Sequence changes in an antibody Fv modelled against a dynein light chain

Target, a dynein light chain from Pentapetalae: MLEGKALIEDTDMPVKMQIQAMACASQALDVYDVLDCKSIAAHIKKEFDKKYGGGWQCVVGSNFGCFFTHTKGTFIYFTLETLNFLIFKGASSPPSSPR

Starting Fv: VH: EVQLVQSGAEVKKPGESLKISCKGSGYRSGIYYIGWVRQMPGKGLEWMGDIFMGDGDTTYSEKFKVQVTISADKSISTAYLQWSSLKASDTAMYYCARSRDFGILLPVSPFDYWGQGTLVTVSS VL: DIVMTQTPLSLSVTPGQPASISCRSSQSLLNSYGLDVLHWYLQKPGQSPQLLIYKFLGPKSGVPDRFSGSGSGTDFTLKISRVEAEDVGVYYCSQGLQYPPTFGQGTKVEIK

Computed backbone of the complex, before any changes:
């Protein structure tokens, strides 16, 4: 059941973080042209680095493929208007197999 | 900077029509709702309805649904509230306010920026 | 409709003293995602309302840290740790769990 233009496609973020991601994206669109995807992504990454610690990544665009590894609980992929937003925190080297 | 600028105060007589406006600037209006809130003299806040500026989808309070029409002109980022026939009981301050679209997580979200208000006075 | 009830309706506070405003809803405001969909607004004399607090996100940007919201379910509280002259006005709680969003009656805060 969809209301409005925003649509979360996939996520493992806590719900409060999902809301922050969507708020941050709309704030970026308040400032930057919809065609300036680099500035939009930079704004979102910087805000997440401030709020949740360093190491965040953000991809913004109308059509892209991606494959990545992320820290548990840090991933969201959503659409707002004509843009897709991908936010995640990259994983560090995994530990050795547990014993 | 995000601003909502409303049309000026109105003095009307019962039975007259009225259309007041709310123009947004400093943001991308198409991804936000504009809601209308009434404040009767000395009273609290009452939600009247809203419109999604991206597609024009409107939702009304049952109390106001027959009394007013909410519309928008997306090309100028402006929402409207209109009466076909005013009553003295319509005397109030009317605010427009912006809310974000949070999809299914929050079907109704709070108003983060408000217009300055339009005072409507209806008297004979 | 969800009824929002505020207490007290009027509050006189000595500058520098704490203030507390209660808001009770006629049903739980916890949505299926685990968020309490309750917000606080301030309307200063002669001004439009302004958003102070999302319960689920915390204070809006630019809101002083002396404002805090607490509570869950049906009972919520806005606290001002040290009231200043600029804090006078009418405080409203509001629910966004469902249409129509509804407001409490307001709590007028004045300085003694």
């Amino acid at each position: 059941m969809l209301e409005g233009k925003a649509l979360i496609e996939d996520t493992d973020m806590p719900v409060k973080m999902q809301i922050q991601a969507m708020a941050c994206a709309s704030q970026a669109l308040d400032v930057y042209d919809v065609l300036d995807c680099k500035s939009i992504a930079a704004h979102i990454k910087k805000e997440f680095d401030k709020k949740y610690g360093g190491g965040w990544q953000c991809v913004v665009g109308s059509n892209f493929g991606c494959f990545f590894t992320h820290t548990k609980g840090t991933f969201i992929y959503f659409t707002l208007e004509t843009l897709n937003f991908l936010i995640f925190k990259g994983a560090s080297s995994p530990p050795s197999s547990p014993r | 900077e995000v601003q909502l600028v409303q049309s000026g105060a109105e003095v009307k007589k019962p039975g007259e029509s009225l259309k007041i406006s709310c123009k947004g600037s400093g943001y991308r209006s198409g991804i936000y709702y504009i809601g209308w809130v009434r404040q009767m003299p000395g009273k609290g806040l009452e939600w009247m309805g809203d419109i999604f500026m991206g597609d024009g989808d409107t939702t009304y309070s049952e109390k106001f649904k027959v009394q007013v029409t909410i519309s928008a002109d997306k090309s100028i980022s402006t929402a409207y509230l209109q009466w076909s026939s005013l009553k003295a009981s319509d005397t109030a301050m009317y605010y427009c306010a912006r809310s974000r679209d949070f999809g299914i997580l929050l079907p109704v979200s709070p108003f983060d920026y408000w217009g300055q208000g339009t005072l409507v006075t209806v008297s004979s | 409709d969800i009824v929002m009830t505020q207490t007290p309706l009027s509050l006189s506070v000595t500058p520098g003293q704490p203030a507390s405003i209660s808001c009770r809803s006629s049903q739980s405001l916890l949505n299926s995602y685990g968020l309490d969909v309750l917000h606080w607004y301030l309307q200063k004399p002669g001004q439009s309302p302004q958003l102070l607090i999302y319960k689920f996100l915390g204070p809006k940007s630019g809101v002083p840290d002396r404002f805090s919201g607490s509570g869950s379910g049906t009972d919520f509280t806005l606290k001002i740790s040290r009231v200043e002259a600029e804090d006078v006005g009418v405080y409203y709680c509001s629910q966004g769990l469902q249409y129509p969003p509804t407001f409490g009656q307001g709590t007028k805060v004045e300085i003694k």

Residues were numbered sequentially along each chain, and "heavy-chain" and "light-chain" refer only to the antibody. Initially, CDR-H3 and the light-chain loops covered a hydrophobic helix face at target V15, I19, M22 and A23. CDR-H1 met target S26, L29, D30 and E81, while CDR-H2 lay against the target G4–A6 loop. All structures, and all gains, losses and ties in binding, were computed rather than measured. Each step modified the baseline, the best design up to that point.

Step 1 introduced heavy-chain I31->N + D101->Y. I31 had packed against target S26, L29, L80 and E81, and D101 had hydrogen-bonded to the target A6 backbone. The variant was predicted to lose affinity. The pose shifted, N31 only grazed target E81 and Y101 found no stable partner, suggesting that two anchors had gone unreplaced.

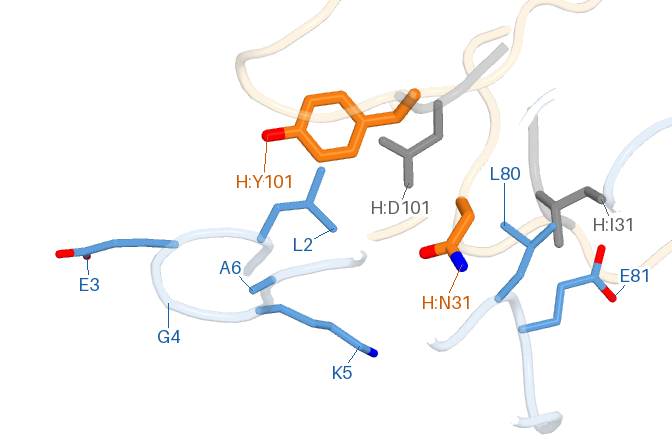
Heavy-chain I31->N + D101->Y near target A6, L80 and E81, with old side chains gray, new ones orange and target residues blue. Each close-up shows one of several predicted models, with close polar atoms joined by dashes; only those that persist from model to model count as bonds in the text.

Step 2 replaced the same two residues with heavy-chain I31->W + D101->K. The binder's modelled hold on the target was weaker. No reliable pose emerged, so contacts could not explain the result.

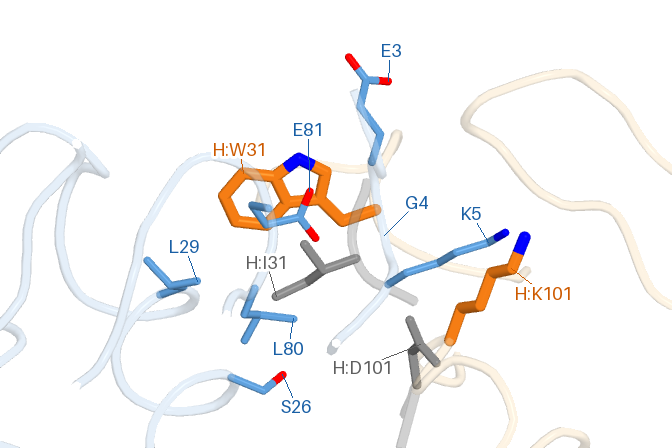
Heavy-chain I31->W + D101->K near target K5, S26, L29 and E81.

Step 3 combined heavy-chain I31->N + F52->Y + D101->Y, extending step 1 to a ring that had rested on target G4 and K5. Predicted binding was less strong than the baseline's. N31 hydrogen-bonded to target E81 and both tyrosines touched target K5, but the bond to target A6 was again missing, a plausible cost.

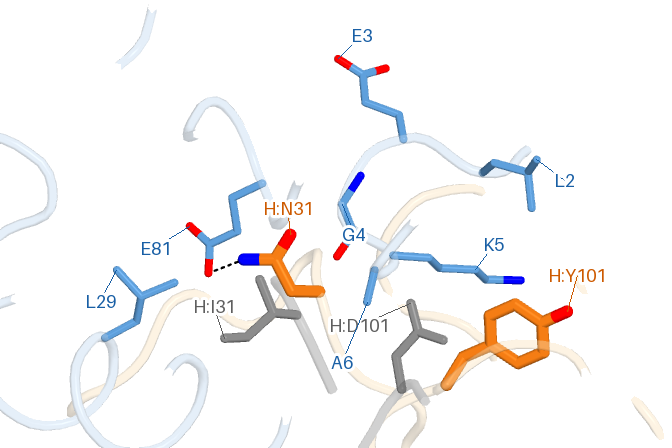
Heavy-chain I31->N + D101->Y near target G4, K5, A6 and E81.

Step 4 made heavy-chain F102->L + L105->T. F102 had covered target I19, M22 and A23, and L105 target I8, V15, Q18 and I19. In the model, this looked like a worse binder. L102 retained only target M22 and T105 only target I19, so the smaller side chains probably left the hydrophobic face poorly covered.

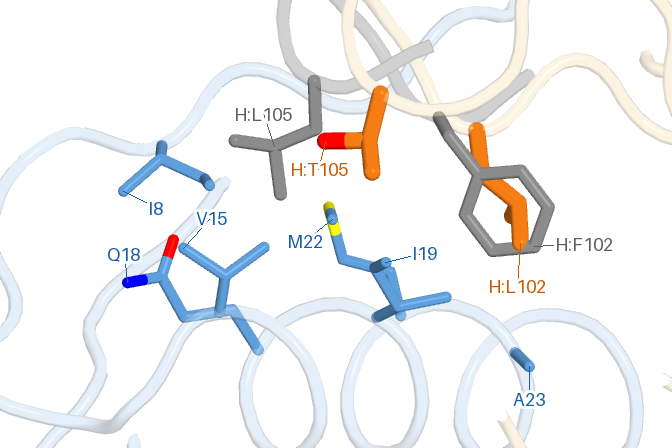
Heavy-chain F102->L + L105->T near target I8, I19, M22 and A23.

Step 5 tested heavy-chain G30->S + I31->N + R100->M. G30 had lacked a stable contact, I31 had lain among target S26, L29, L80 and E81, and R100 had hydrogen-bonded to target A23 and S26. Per the model, the changes probably enhanced recognition, and they entered the baseline. S30 hydrogen-bonded to target E81, N31 packed against target L80 and E81, and M100 lay along target A23 and Q27. The added bond and a nonpolar chain against the helix may both have helped.

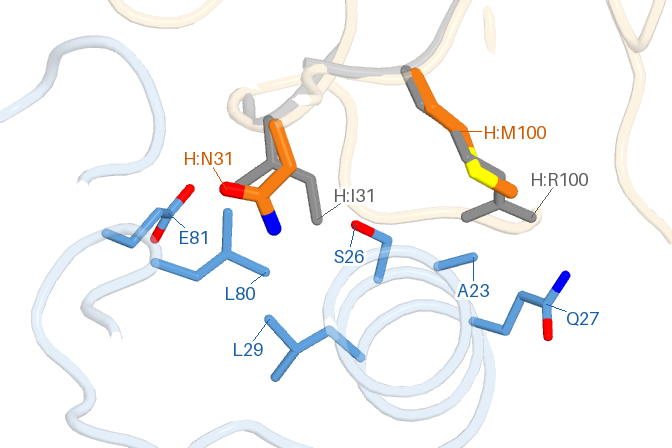
Heavy-chain I31->N + R100->M near target A23, Q27, L80 and E81.

Step 6 applied heavy-chain S30->D + G103->N. S30 had bonded to target E81, while G103 had only brushed target A6 and M22. The pair yielded a far looser predicted binder. N103 hydrogen-bonded to the target A6 backbone, but the new aspartate lost the bond to target E81, and was probably repelled by that residue and target E3.

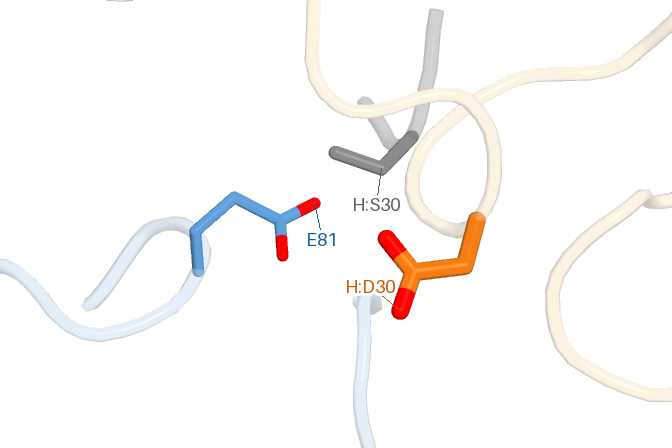
Heavy-chain S30->D near target E81.

Step 7 joined heavy-chain S29->K + I104->S + light-chain V37->P, all at positions without steady target contacts. The variant was predicted to gain affinity and became the baseline. K29 formed a salt bridge with target D30, hydrogen-bonded to target S26 and packed against target L29, while heavy-chain Y32 released target D30. S104 and P37 made no lasting contact, leaving lysine the likeliest contributor, although it was not tested alone.

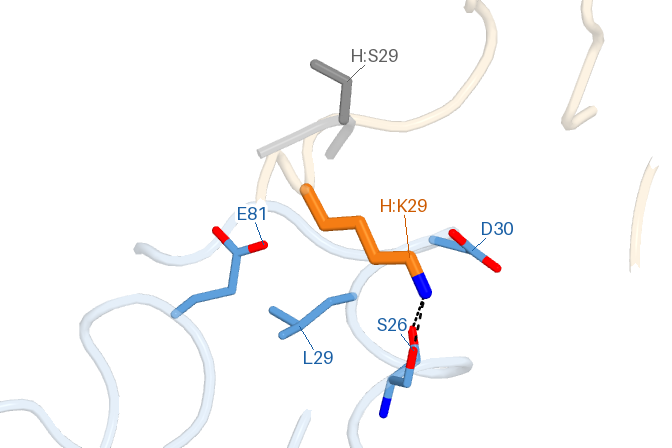
Heavy-chain S29->K near target S26, L29 and D30, with the old binder laid onto the new pose.

Step 8 introduced heavy-chain N31->R + G103->Y + light-chain L57->S. N31 had hydrogen-bonded to target G4 and E81, G103 had skimmed target A6 and M22, and L57 had touched target I19 and Q20. The computed hold on the target was much weaker. The pose was too uncertain to assign a cause.

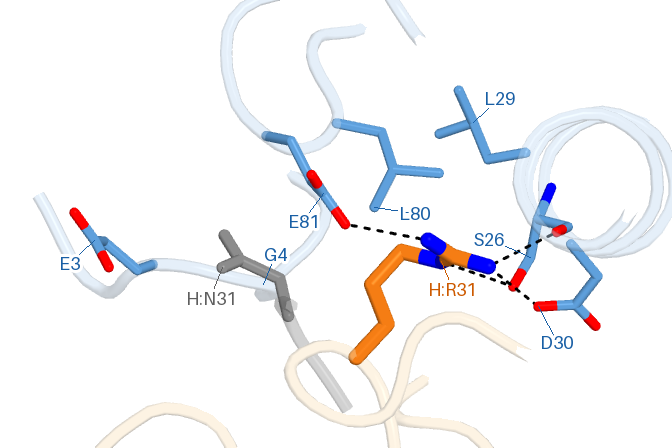
Heavy-chain N31->R near target G4, S26, D30 and E81.

Step 9 made heavy-chain S30->T + D57->Y + L105->A. S30 had bonded to target E3 and E81, D57 had formed a salt bridge with target K5, and L105 had contacted target I8 and I19. The variant was expected to bind less strongly than the baseline. T30 still bonded to target E81, but Y57 lost the salt bridge and A105 reached only target I19. Either loss could have mattered.

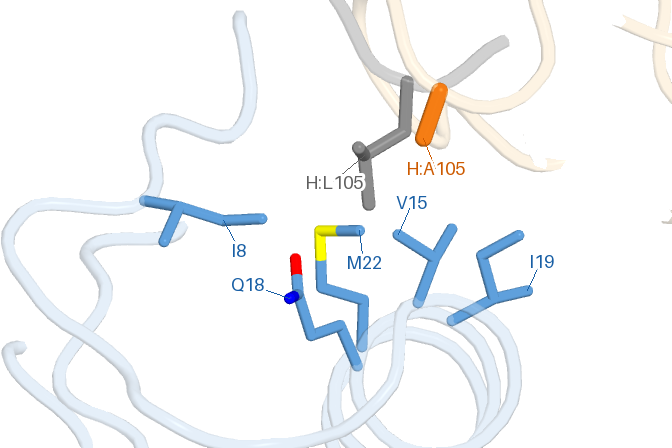
Heavy-chain L105->A near target I8, Q18 and I19.

Step 10 tested heavy-chain S30->N + N31->R, replacing the pair that had bonded to target E3, G4 and E81. The modelled variant looked like a far worse binder. R31 formed a salt bridge with target E81 and bonded to target S26, but N30 disengaged and heavy-chain K29 lost target S26 and L29. Arginine may have competed for the lysine's site.

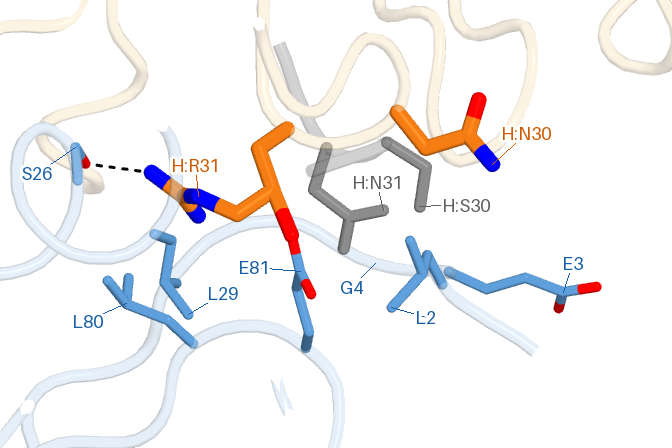
Heavy-chain S30->N + N31->R near target S26, L29, L80 and E81.

Step 11 combined heavy-chain K29->S + D101->S + light-chain S32->K. K29 had engaged target S26, L29 and D30, D101 had engaged target K5 and A6, and S32 had no regular partner. Per the model, recognition was probably greatly impaired. Neither S29 nor K32 held the target, and S101 kept only its packing against target K5. Losing the lysine's contacts together with the bond to target A6 was the likely cause.

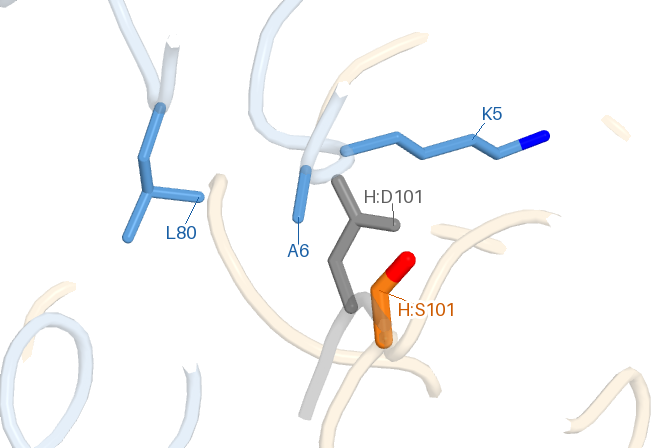
Heavy-chain D101->S near target K5, A6 and L80.

Step 12 applied heavy-chain R28->A + N31->P + light-chain L57->D. R28 had paired with target D33, N31 had bonded to target G4 and E81, and L57 had rested on target I19 and Q20. The result was a much looser binder in the prediction. A28 only grazed target D30, P31 packed against target E81, and light-chain D57 bonded to target Q20. Heavy-chain K29 also lost its salt bridge, so proline, which restricts the backbone, may have disturbed the loop.

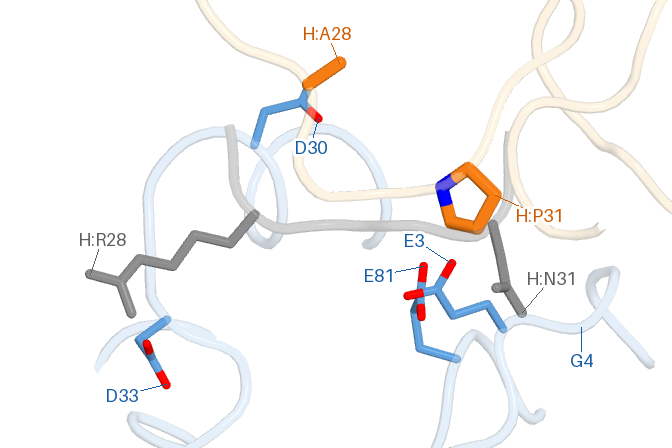
Heavy-chain R28->A + N31->P near target G4, D30, D33 and E81.

Step 13 introduced heavy-chain Y27->R + R28->G + D101->Y. Y27 had touched target D30, R28 target D33, and D101 target K5 and A6. Affinity was predicted to fall. R27 bonded to the backbone of target D30 and V31, while G28 barely reached target E81 and Y101 touched only target K5. The new bonds apparently did not repay the lost links to target D33 and A6.

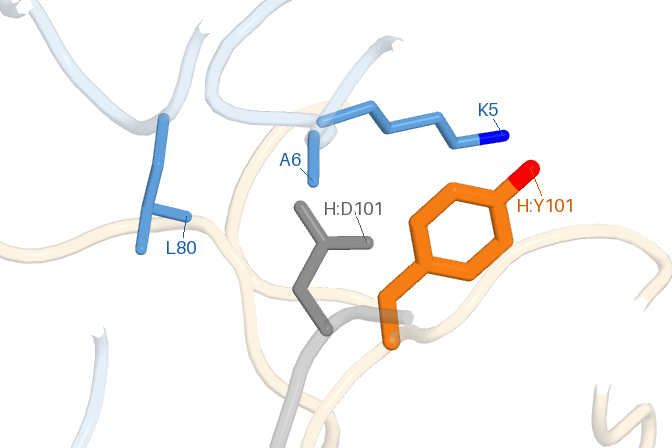
Heavy-chain D101->Y near target K5, A6 and L80.

Step 14 made heavy-chain N31->R + M100->F + light-chain K60->Q. N31 had linked target G4 and E81, M100 had covered target A23, S26 and Q27, and K60 had no persistent contact. The modelled hold was far weaker. F100 shifted toward target M22 and L80, and Q60 stayed uninvolved. R31 engaged target S26, L29 and D30 while heavy-chain K29 lost its bond to the target S26 backbone, again suggesting competition.

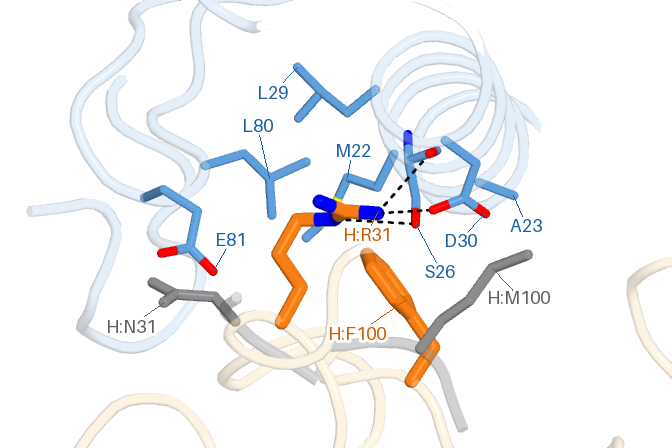
Heavy-chain N31->R + M100->F near target M22, S26, D30 and L80.

Step 15 tested heavy-chain N31->R + light-chain Y33->K + F56->A. Besides the same asparagine, this replaced light-chain rings lying on target V15 and I19, respectively. Computed binding was less strong than the baseline's. K33 and A56 kept those partners, and R31 reached target L2, G4 and L80. Heavy-chain K29 lost its bonds to target S26, which may have contributed along with alanine's smaller surface.

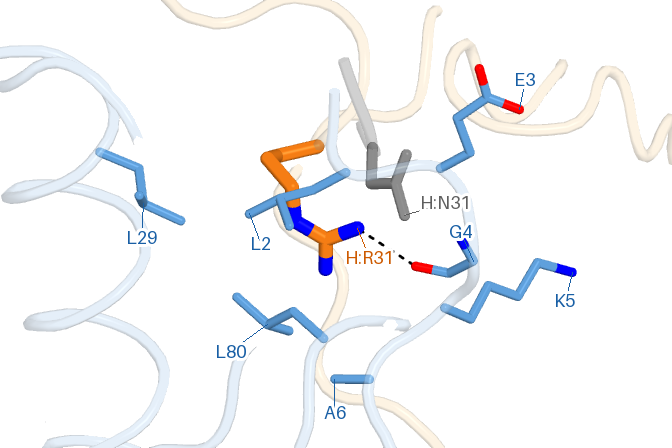
Heavy-chain N31->R near target L2, G4 and L80.

Step 16 applied heavy-chain S30->N + N31->I to the pair bonded to target E3, G4 and E81. In the model, the variant looked neither better nor worse, and the baseline was retained. N30 bonded to target E81, and I31 packed against target S26, L29 and E81. Heavy-chain K29 lost its bonds to target S26, but heavy-chain Y32 bonded to target S26 and D30, perhaps compensating.

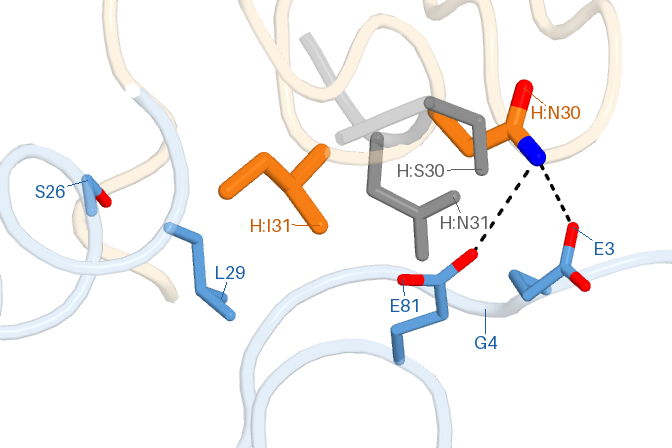
Heavy-chain S30->N + N31->I near target S26, L29 and E81.

Step 17 combined heavy-chain K29->S + N31->I + M100->P. K29 had held target S26, L29 and D30, N31 target G4 and E81, and M100 target A23, S26 and Q27. The model indicated that recognition was probably impaired. I31 recovered its original packing, but S29 and P100 made no stable contact. Since isoleucine was tolerated in step 16, these two were the likelier causes.

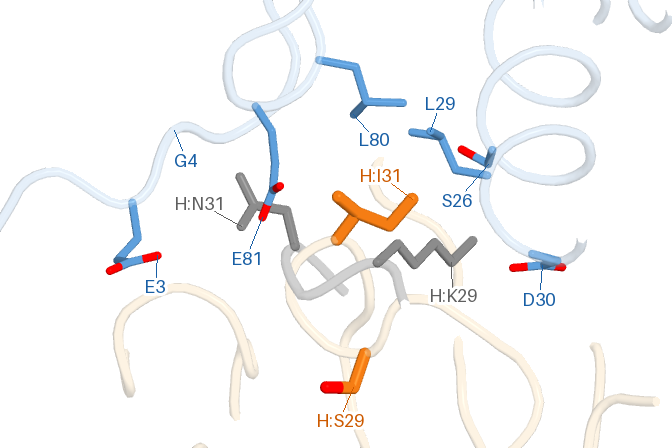
Heavy-chain K29->S + N31->I near target S26, L29, D30 and E81.

Step 18 introduced heavy-chain F52->Y + light-chain Y33->L. F52 had rested on target G4 and K5, and Y33 on target V15. The pair yielded a tighter predicted binder and was kept. Y52 preserved the packing and hydrogen-bonded to the target G4 backbone in place of heavy-chain N31. L33 still touched target V15, and heavy-chain L105 gained target Q18. The added hydroxyl plausibly helped, although the two changes were not separated.

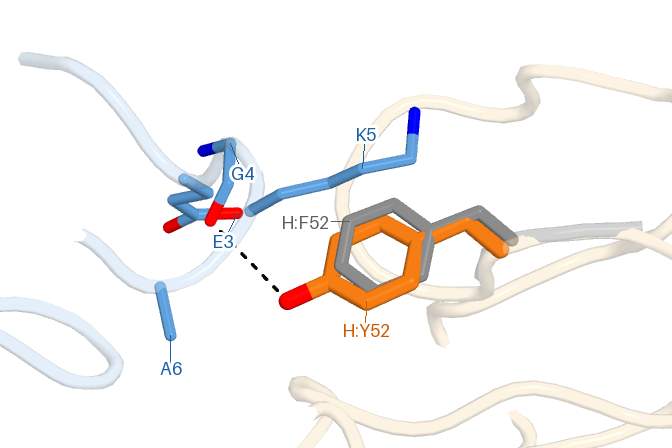
Heavy-chain F52->Y near target G4 and K5.

This design was the best overall and was predicted to bind far better than the start. It carried heavy-chain S29->K + G30->S + I31->N + F52->Y + R100->M + I104->S and light-chain Y33->L + V37->P.

Final Fv: VH: EVQLVQSGAEVKKPGESLKISCKGSGYRKSNYYIGWVRQMPGKGLEWMGDIYMGDGDTTYSEKFKVQVTISADKSISTAYLQWSSLKASDTAMYYCARSMDFGSLLPVSPFDYWGQGTLVTVSS VL: DIVMTQTPLSLSVTPGQPASISCRSSQSLLNSLGLDPLHWYLQKPGQSPQLLIYKFLGPKSGVPDRFSGSGSGTDFTLKISRVEAEDVGVYYCSQGLQYPPTFGQGTKVEIK

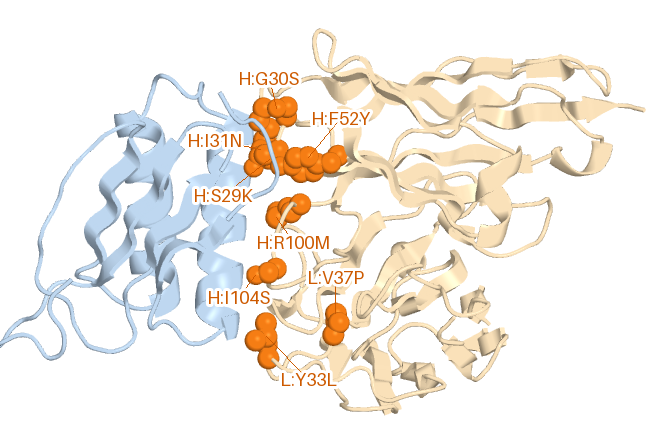
The final complex, with the target pale blue, the binder pale orange and side chains that differ from the start as orange spheres.

Overall, the predictions favored hydrophobic cover of the target helix by heavy-chain M100, F102, L105 and L106 and light-chain L33, L35, F56 and L57. At the acidic edge, they favored heavy-chain K29 and R98 opposite target D30, heavy-chain R28 opposite target D33, and a small, neutral hydrogen-bond donor at heavy-chain position 30 for target E81. Heavy-chain position 31 accommodated asparagine or isoleucine. Along the target G4–A6 loop, they favored heavy-chain Y52 and D101 for bonds to the backbone and heavy-chain D57 for the charge of target K5. Disfavored heavy-chain changes, each seen only alongside others, included aspartate at 30, arginine, tryptophan or proline at 31, phenylalanine or proline at 100, removal of K29 or D101, and smaller side chains at 102 and 105.